Q: The target is a bacterial thioredoxin-dependent peroxiredoxin: MKKIYLLFITLFTVLFQSNAQDVAQTANDINPLLIGQNIPEVLLKTADNKEVSLIDMVKKQPTVIVFYRGGWCPYCNKQLSGLGKISADLVEMGYQILAISPDKPENLQVTFEKHKMTYTLLSDSKMDAARKFGIAFQVDDATLEKYKSYNIDLVDASGNSHNQLPVPSVFFVDKTGEIKFEYVNPDYSVRISDSLLMSAAKSLLEEN

The starting binder is a nanobody, numbered sequentially: EVQLVESGGGLVQAGGSLRLSCVASGIDDDLYQMAWYRQPPGNERDWVATINDWGASYADSVKGRFTVSRDNAKNTLYLQMNSLEPEDTATYYCWDMLNDIWGQGTLVTVSS

Folding the sequences together gives this model.
């Protein structure tokens, strides 16, 4: 009798703790993973709807992970265009580049012929990666109403009803899955500069 | 400092075609994400099309008839409008979504 009650109490508390840590109320309330921590296992989707493991990809080479809000976001569009211009240099230095958003896989299918992109787009449509990295937040009703006036529908963009977004972030992760550098800014209009990104990339290689 | 100027509006018969232009000036960057909206007489402004580096999207009412494109070398956004219907009568506006700047609009009138 007593052993059964203790098992139920322990299981119950673990379940509550897991739910309470997943999604911040605002972008400023996030609790991102820190330098020195290991990235979690997450499953993501490619543009052709194939499942991939983030850990399996990271183990292949040093990785730059870019979380962005989606293709509907003009600041994200500008950032990814700039990233396309420097991605060949990062690849030559030995990095792979993974750009992750809540956009559903079919929204990742864009023609990059004029840009010849050298980075990979991955779908986190259910917000699993953003939650486990501690950068997910719930979009408030006032902001959702404003997005409606701009013809931005987060439910349609992700294919899910969560109305959540990641705080735009960059993580440099080594082949063991350890975070070596991060840039996390709750102000979605501000992104890491290309020069700071390249300086971080160069400095981390020199530490080896 | 960013200014958008639409042109190419006018009177056209149903079934006809028009090409709208939106010329941007004072731009420091490329045209990363641009949109067309229209305001029918006595109505609210409705979304028509959006274009960025990843492609174009369209309102259901214009799919297959309208095509958005851009020429970043000329800082110009285009809207090719084919198979025009009287319901397409509106003032058409371009929008630079990054800078949150609207043009003054160009009137399109489609007669029966």
């Amino acid at each position: 009798m007593k052993k059964i009650y203790l098992l139920f109490i322990t299981l119950f508390t673990v379940l509550f703790q897991s739910n309470a840590q997943d999604v911040a109320q605002t972008a400023n309330d996030i609790n991102p993973l820190l330098i020195g921590q290991n990235i979690p296992e997450v499953l993501l989707k490619t543009a052709d709807n194939k499942e991939v493991s983030l850990i399996d990809m990271v183990k292949k080479q040093p990785t730059v992970i870019v979380f962005y809000r989606g293709g509907w976001c003009p600041y994200c569009n500008k950032q990814l265009s700039g990233l396309g211009k420097i991605s060949a240099d990062l690849v030559e230095m030995g990095y792979q580049i993974l750009a992750i958003s809540p956009d559903k896989p079919e929204n990742l299918q864009v023609t990059f012929e004029k840009h010849k992109m050298t980075y990979t787009l991955l779908s986190d449509s259910k917000m699993d990666a953003a939650r486990k990295f501690g950068i997910a937040f719930q979009v408030d009703d006032a902001t959702l109403e404003k997005y409606k006036s701009y013809n931005i529908d987060l439910v349609d963009a992700s294919g899910n009803s969560h109305n959540q977004l990641p705080v735009p972030s960059v993580f440099f992760v080594d082949k063991t899955g350890e975070i070596k550098f991060e840039y996390v800014n709750p102000d979605y209009s501000v992104r890491i500069s290309d020069s700071l990104l390249m300086s971080a990339a160069k400095s981390l290689l020199e530490e080896n | 400092e960013v200014q958008l100027v639409e042109s190419g509006g006018g009177l056209v018969q149903a079934g006809g075609s028009l090409r709208l232009s939106c010329v941007a000036s004072g731009i420091d960057d490329d045209l990363y994400q641009m949109a067309w909206y229209r305001q029918p007489p006595g109505n609210e402004r409705d979304w028509v099309a959006t274009i960025n580096d990843w492609g174009a999207s369209y309102a259901d009412s214009v799919k297959g008839r309208f095509t958005v494109s851009r020429d970043n070398a000329k800082n110009t956004l285009y809207l090719q409008m084919n198979s025009l219907e009287p319901e397409d009568t509106a003032t058409y506006y371009c929008w630079d979504m990054l800078n949150d700047i609207w043009g003054q609009g160009t009137l399109v009138t489609v007669s029966s």

How does it sit?

A: Its CDR1 lies along the target helix carrying P74, N77, K78 and S81. CDR2 reaches the target's G71 loop and nearby hydrophobic residues, CDR3 covers target P74, Y75 and Y150, and the framework meets target Y150 and N151. All structures and outcomes here are model predictions, untested by experiment. Each mutant is compared with the template, the best design so far.

Q: What does L98R do in CDR3?

A: It brings a large predicted loss. Leucine rests against target P74 and Y75, whereas the arginine mutant cannot be placed reliably. A long, charged side chain probably suits those rings poorly.

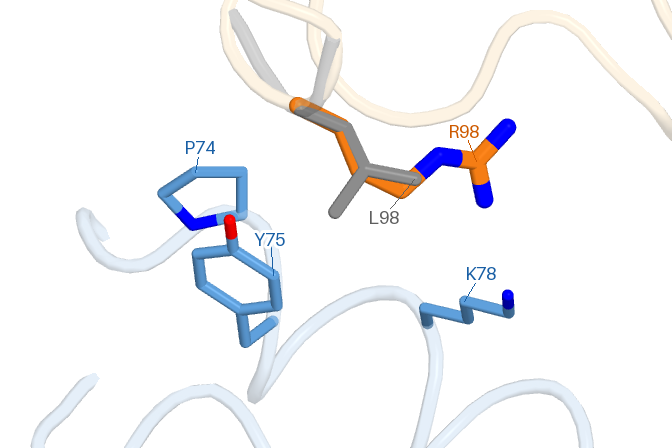
L98R overlaid on the template's pose near target P74, Y75 and K78, with the old side chain gray, the new one orange and target residues blue. Dashes in these pictures mark polar contacts in a single prediction; only those that persist from model to model count as bonds in the text.

Q: And Y32R, in CDR1?

A: This is predicted to be very damaging. Tyrosine lies against target K78 and S81; with arginine, no dependable pose emerges. A positive charge beside the lysine may be the problem.

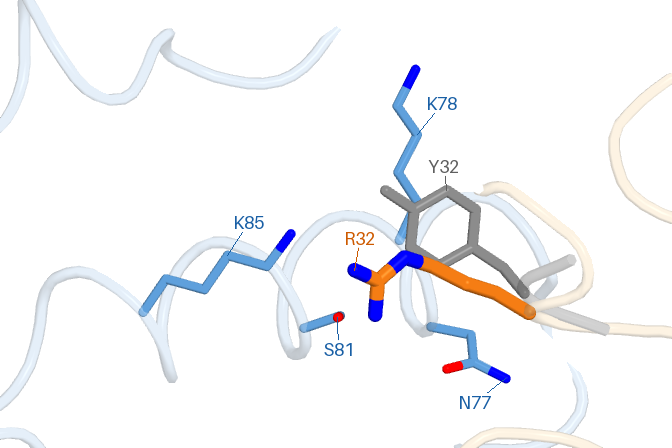
Y32R overlaid on the template's pose near target N77, K78 and S81.

Q: What about its neighbor, with Q33M?

A: The mutation is predicted to be harmful. Glutamine touches target P74 and hydrogen-bonds to N77 and the W72 backbone. Methionine loses those bonds and meets target P74, Y150 and I152 in a shifted pose, where binder N52 also loses its bond to target G71. The polar bonds seem to hold the binder in register.

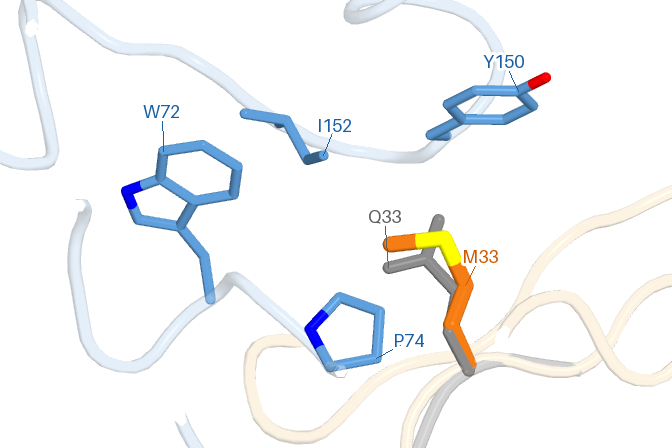
Q33M near target W72, P74, Y150 and I152, with the old binder overlaid on the new pose.

Q: How does D53M fare in CDR2?

A: It gives a predicted gain and joins the template. Aspartate hydrogen-bonds to target S81. Methionine instead nestles against target N77, L80 and S81, while its backbone bonds to N77 and H115. Covering the nonpolar leucine plausibly outweighs the lost bond.

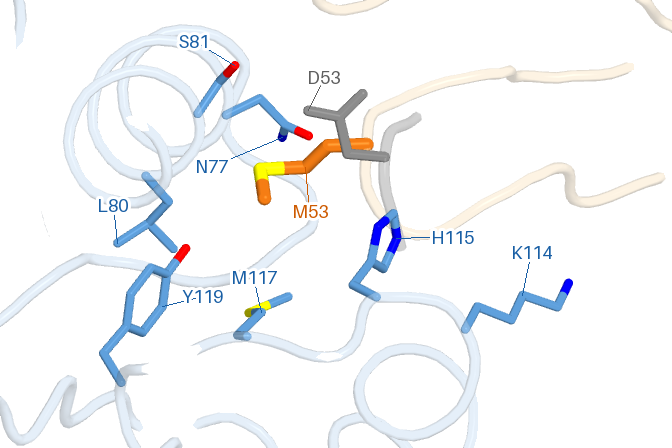
D53M with target N77, L80, S81 and H115.

Q: What happens with N52L, next door?

A: The predicted loss is large. Asparagine hydrogen-bonds to the target's G71 backbone and touches N77, but the leucine mutant has no trustworthy pose. Leucine is similar in size, so the missing polar amide is the likely cause.

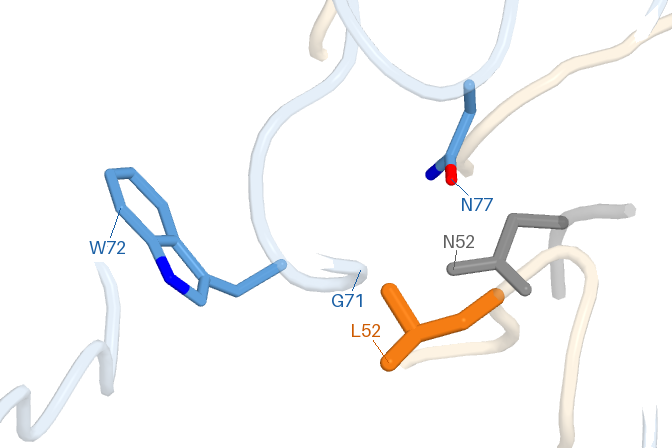
N52L with target G71, W72 and N77.

Q: And Q33F?

A: It is predicted to be severely damaging. The ring touches target W72, C73, P74 and N77 but cannot form glutamine's hydrogen bonds. Added surface contact apparently does not replace them.

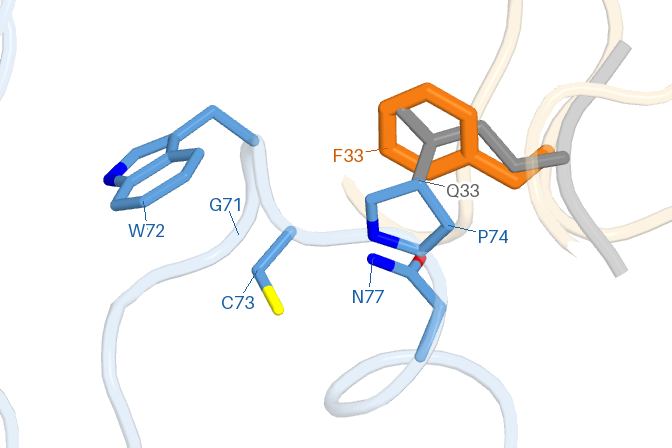
Q33F with target W72, C73, P74 and N77.

Q: What does D29V do in CDR1?

A: A large loss is predicted. Aspartate forms a salt bridge with target K78, which valine cannot do, and the mutant's placement becomes uncertain. That charge pair may help anchor the loop.

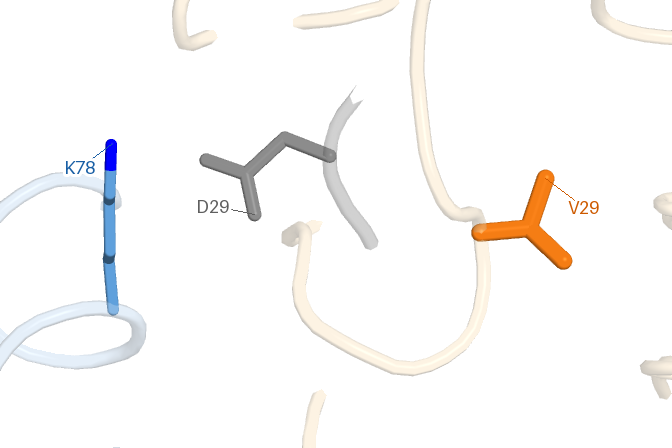
D29V overlaid on the template's pose near target K78.

Q: How about Y32W?

A: Tryptophan is predicted to be harmful. In this template, tyrosine touches target N77, K78 and S81. The larger ring keeps K78 and S81 but leaves N77, perhaps because it fits the helix less well. The loss comes despite a new hydrogen bond from binder D100 to target Y150.

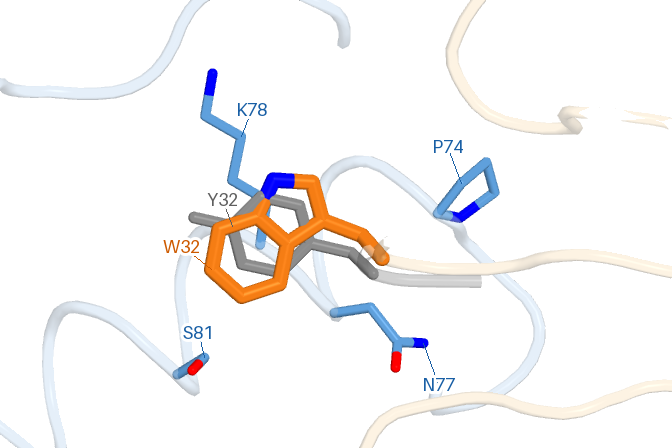
Y32W with target N77, K78 and S81.

Q: And L98A?

A: The result is a large predicted loss. Alanine is probably too short to reproduce leucine's contact with target P74 and Y75, and the model finds no convincing arrangement.

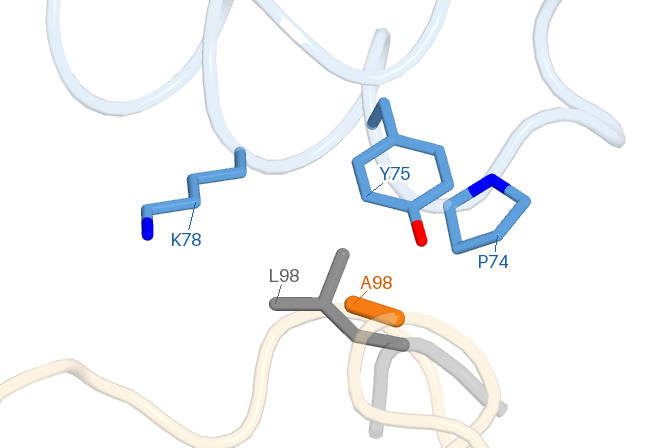
L98A overlaid on the template's pose near target P74, Y75 and K78.

Q: What about Y32I?

A: It is predicted to be tolerated, with no real change, so the template keeps tyrosine. Isoleucine holds on to target N77 and K78 while giving up S81. An aromatic ring therefore seems dispensable here.

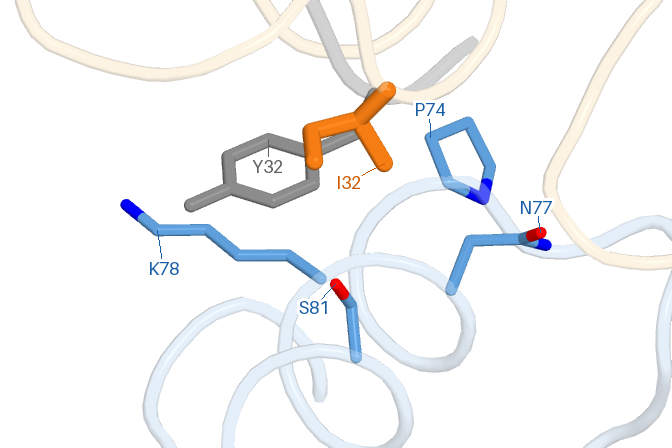
Y32I with target N77, K78 and S81.

Q: What does Q33N do?

A: This one is predicted to be advantageous and is carried forward with D53M. Asparagine keeps glutamine's contact with target P74 and its hydrogen bonds to N77 and the W72 backbone, and adds a bond to the G71 backbone. The shorter amide appears to fit this polar site better, although binder Y32 lets go of target S81 and binder N52 of target N77.

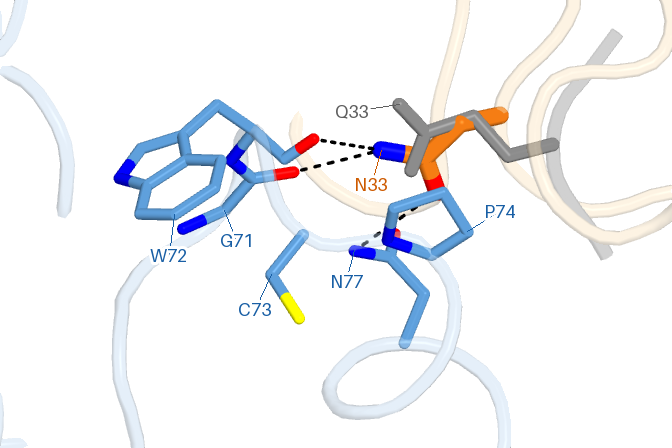
Q33N with target G71, W72, P74 and N77.

Q: And W54F, in CDR2?

A: It yields a predicted gain, so the template now carries Q33N+D53M+W54F. In the preceding template, tryptophan touches target G71 and T111. Phenylalanine keeps G71 and reaches L80, L108, V110 and L121, suggesting that the smaller ring settles more easily into this hydrophobic pocket. Binder D30 also gains a salt bridge with target K114, and binder Y32 regains target S81.

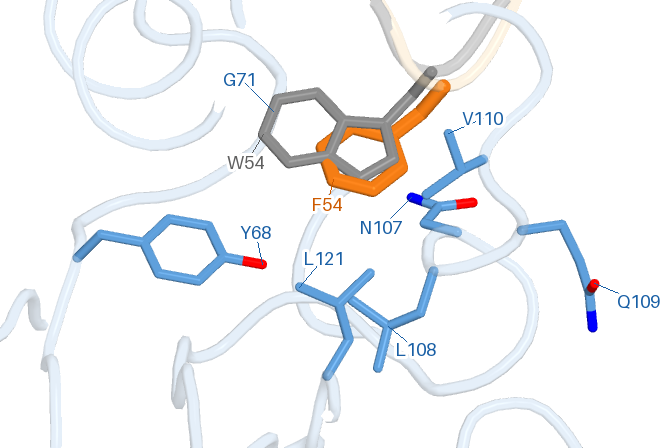
W54F with target G71, L108, V110 and L121.

Q: How does N33L fare?

A: Leucine is predicted to be very harmful. The hydrogen bonds to target G71, W72 and N77 vanish, leaving contact with P74 and Y150. The pose shifts, taking binder Y32 off target K78 and S81. Matching asparagine's size without its polarity seems insufficient.

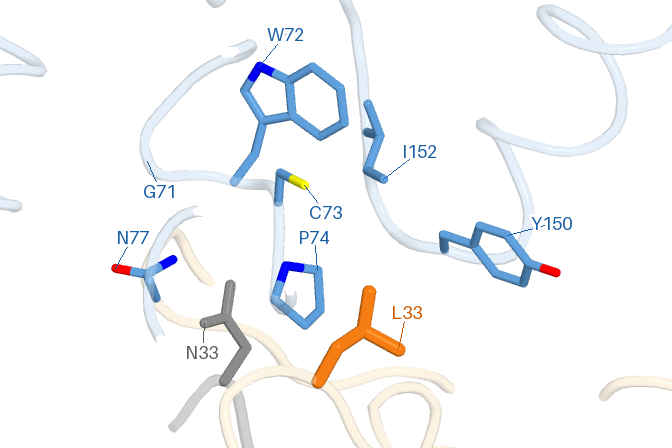
N33L with target G71, W72, P74, N77 and Y150.

Q: And L98I?

A: It brings a large predicted loss, with no reliable pose to inspect. Isoleucine is as hydrophobic as leucine but branches closer to the backbone. Since arginine and alanine also fare badly, target P74 and Y75 may need leucine's particular shape.

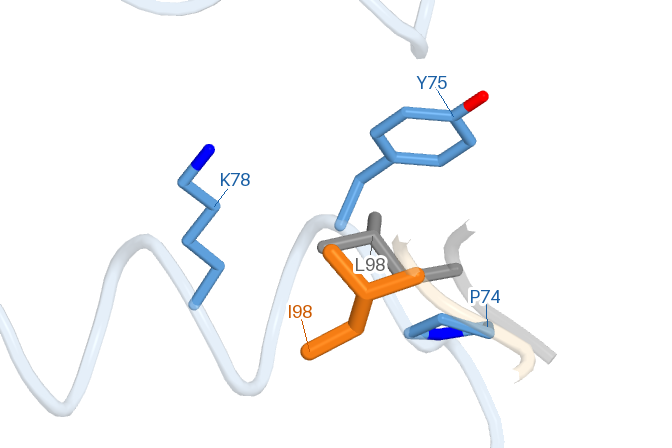
L98I overlaid on the template's pose near target P74, Y75 and K78.

Q: What does Y32W do on the current template?

A: Here the predicted loss is large. Tryptophan hydrogen-bonds to target S81 but abandons tyrosine's contacts with N77 and K78. Binder N33 loses its bond to target G71, and binder D30 and M53 lose close contact with target K114 and V110, respectively. The bulky ring may unsettle its neighbors.

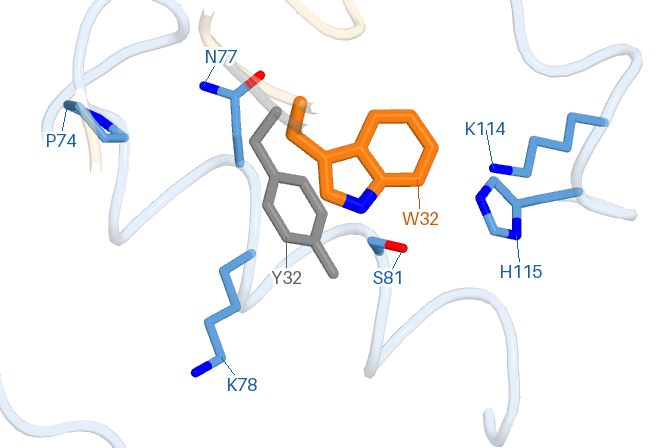
Y32W with target N77, K78, S81 and K114.

Q: What about F54L?

A: It is predicted to be damaging. Leucine touches target G71 and N107, giving up phenylalanine's contacts with L80, L108, V110 and L121. Binder D30's salt bridge and binder N33's bond to target G71 go too. Leucine may be too small for a pocket where tryptophan seems too large.

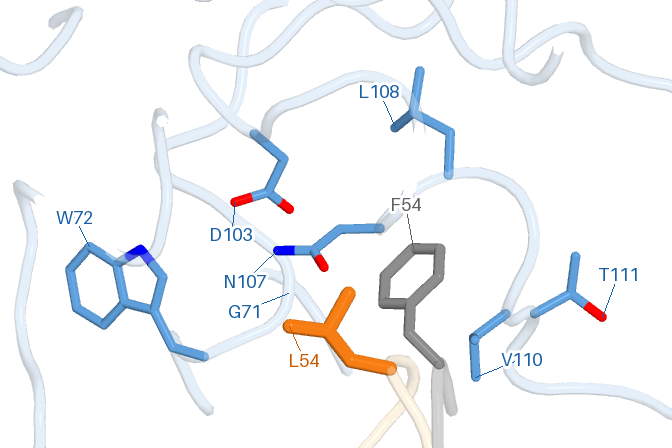
F54L with target G71, N107, L108 and V110.

Q: And N33M?

A: A large loss is predicted. Methionine trades asparagine's hydrogen bonds for contact with target P74, Y150 and I152. As with Q33M, the pose shifts, separating binder N52 from target G71 and binder W47 from target N151. Every nonpolar residue tried here does worse than the amide it replaces.

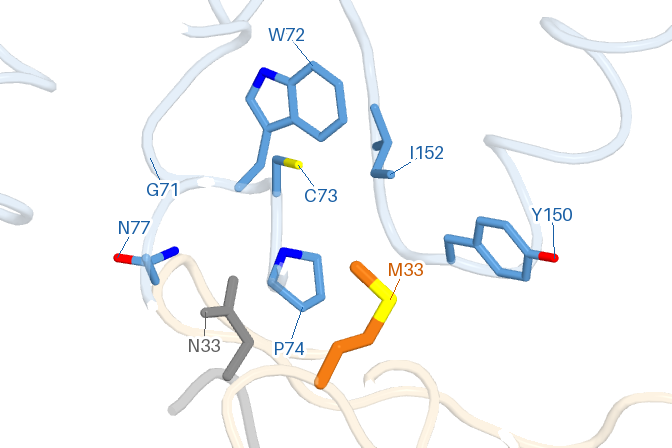
N33M with target G71, W72, P74, Y150 and I152.

Q: Which design is best overall?

A: Q33N+D53M+W54F, a large predicted gain over the start, with a confidently modelled interface. Its sequence is: EVQLVESGGGLVQAGGSLRLSCVASGIDDDLYNMAWYRQPPGNERDWVATINMFGASYADSVKGRFTVSRDNAKNTLYLQMNSLEPEDTATYYCWDMLNDIWGQGTLVTVSS

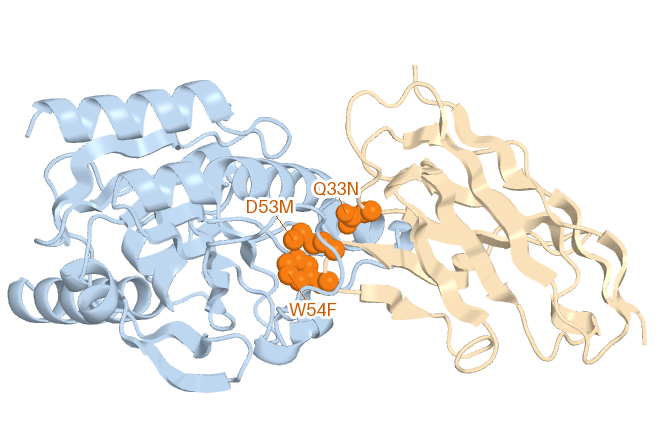
The whole final complex, with the target pale blue, the binder pale orange and side chains that differ from the start as orange spheres.

Q: What does this target want from a binder?

A: The predictions favor a polar center with well-fitted hydrophobic side chains around it. Binder positions 33 and 52 do best with asparagine: both bond to the target's G71 backbone, and 33 also to W72 and N77. Nonpolar replacements are best avoided there.

For the hydrophobic contacts, the predictions favor methionine at binder 53 against target L80, V110 and M117, phenylalanine at 54 in the pocket of target L80, L108, V110 and L121, and leucine at 98 over target P74 and Y75. Shape appears to matter, since even leucine at 54 or isoleucine at 98 brings a predicted loss.

Binder 32, along the target helix, accepts tyrosine or isoleucine, while arginine and tryptophan are disfavored. Aspartate at binder 29 is worth keeping over valine, although the final model's salt bridge runs from binder D30 to target K114. Binder W47, W95 and M97 touch target N151, Y150 and P74, respectively, but no mutant probes their preferences.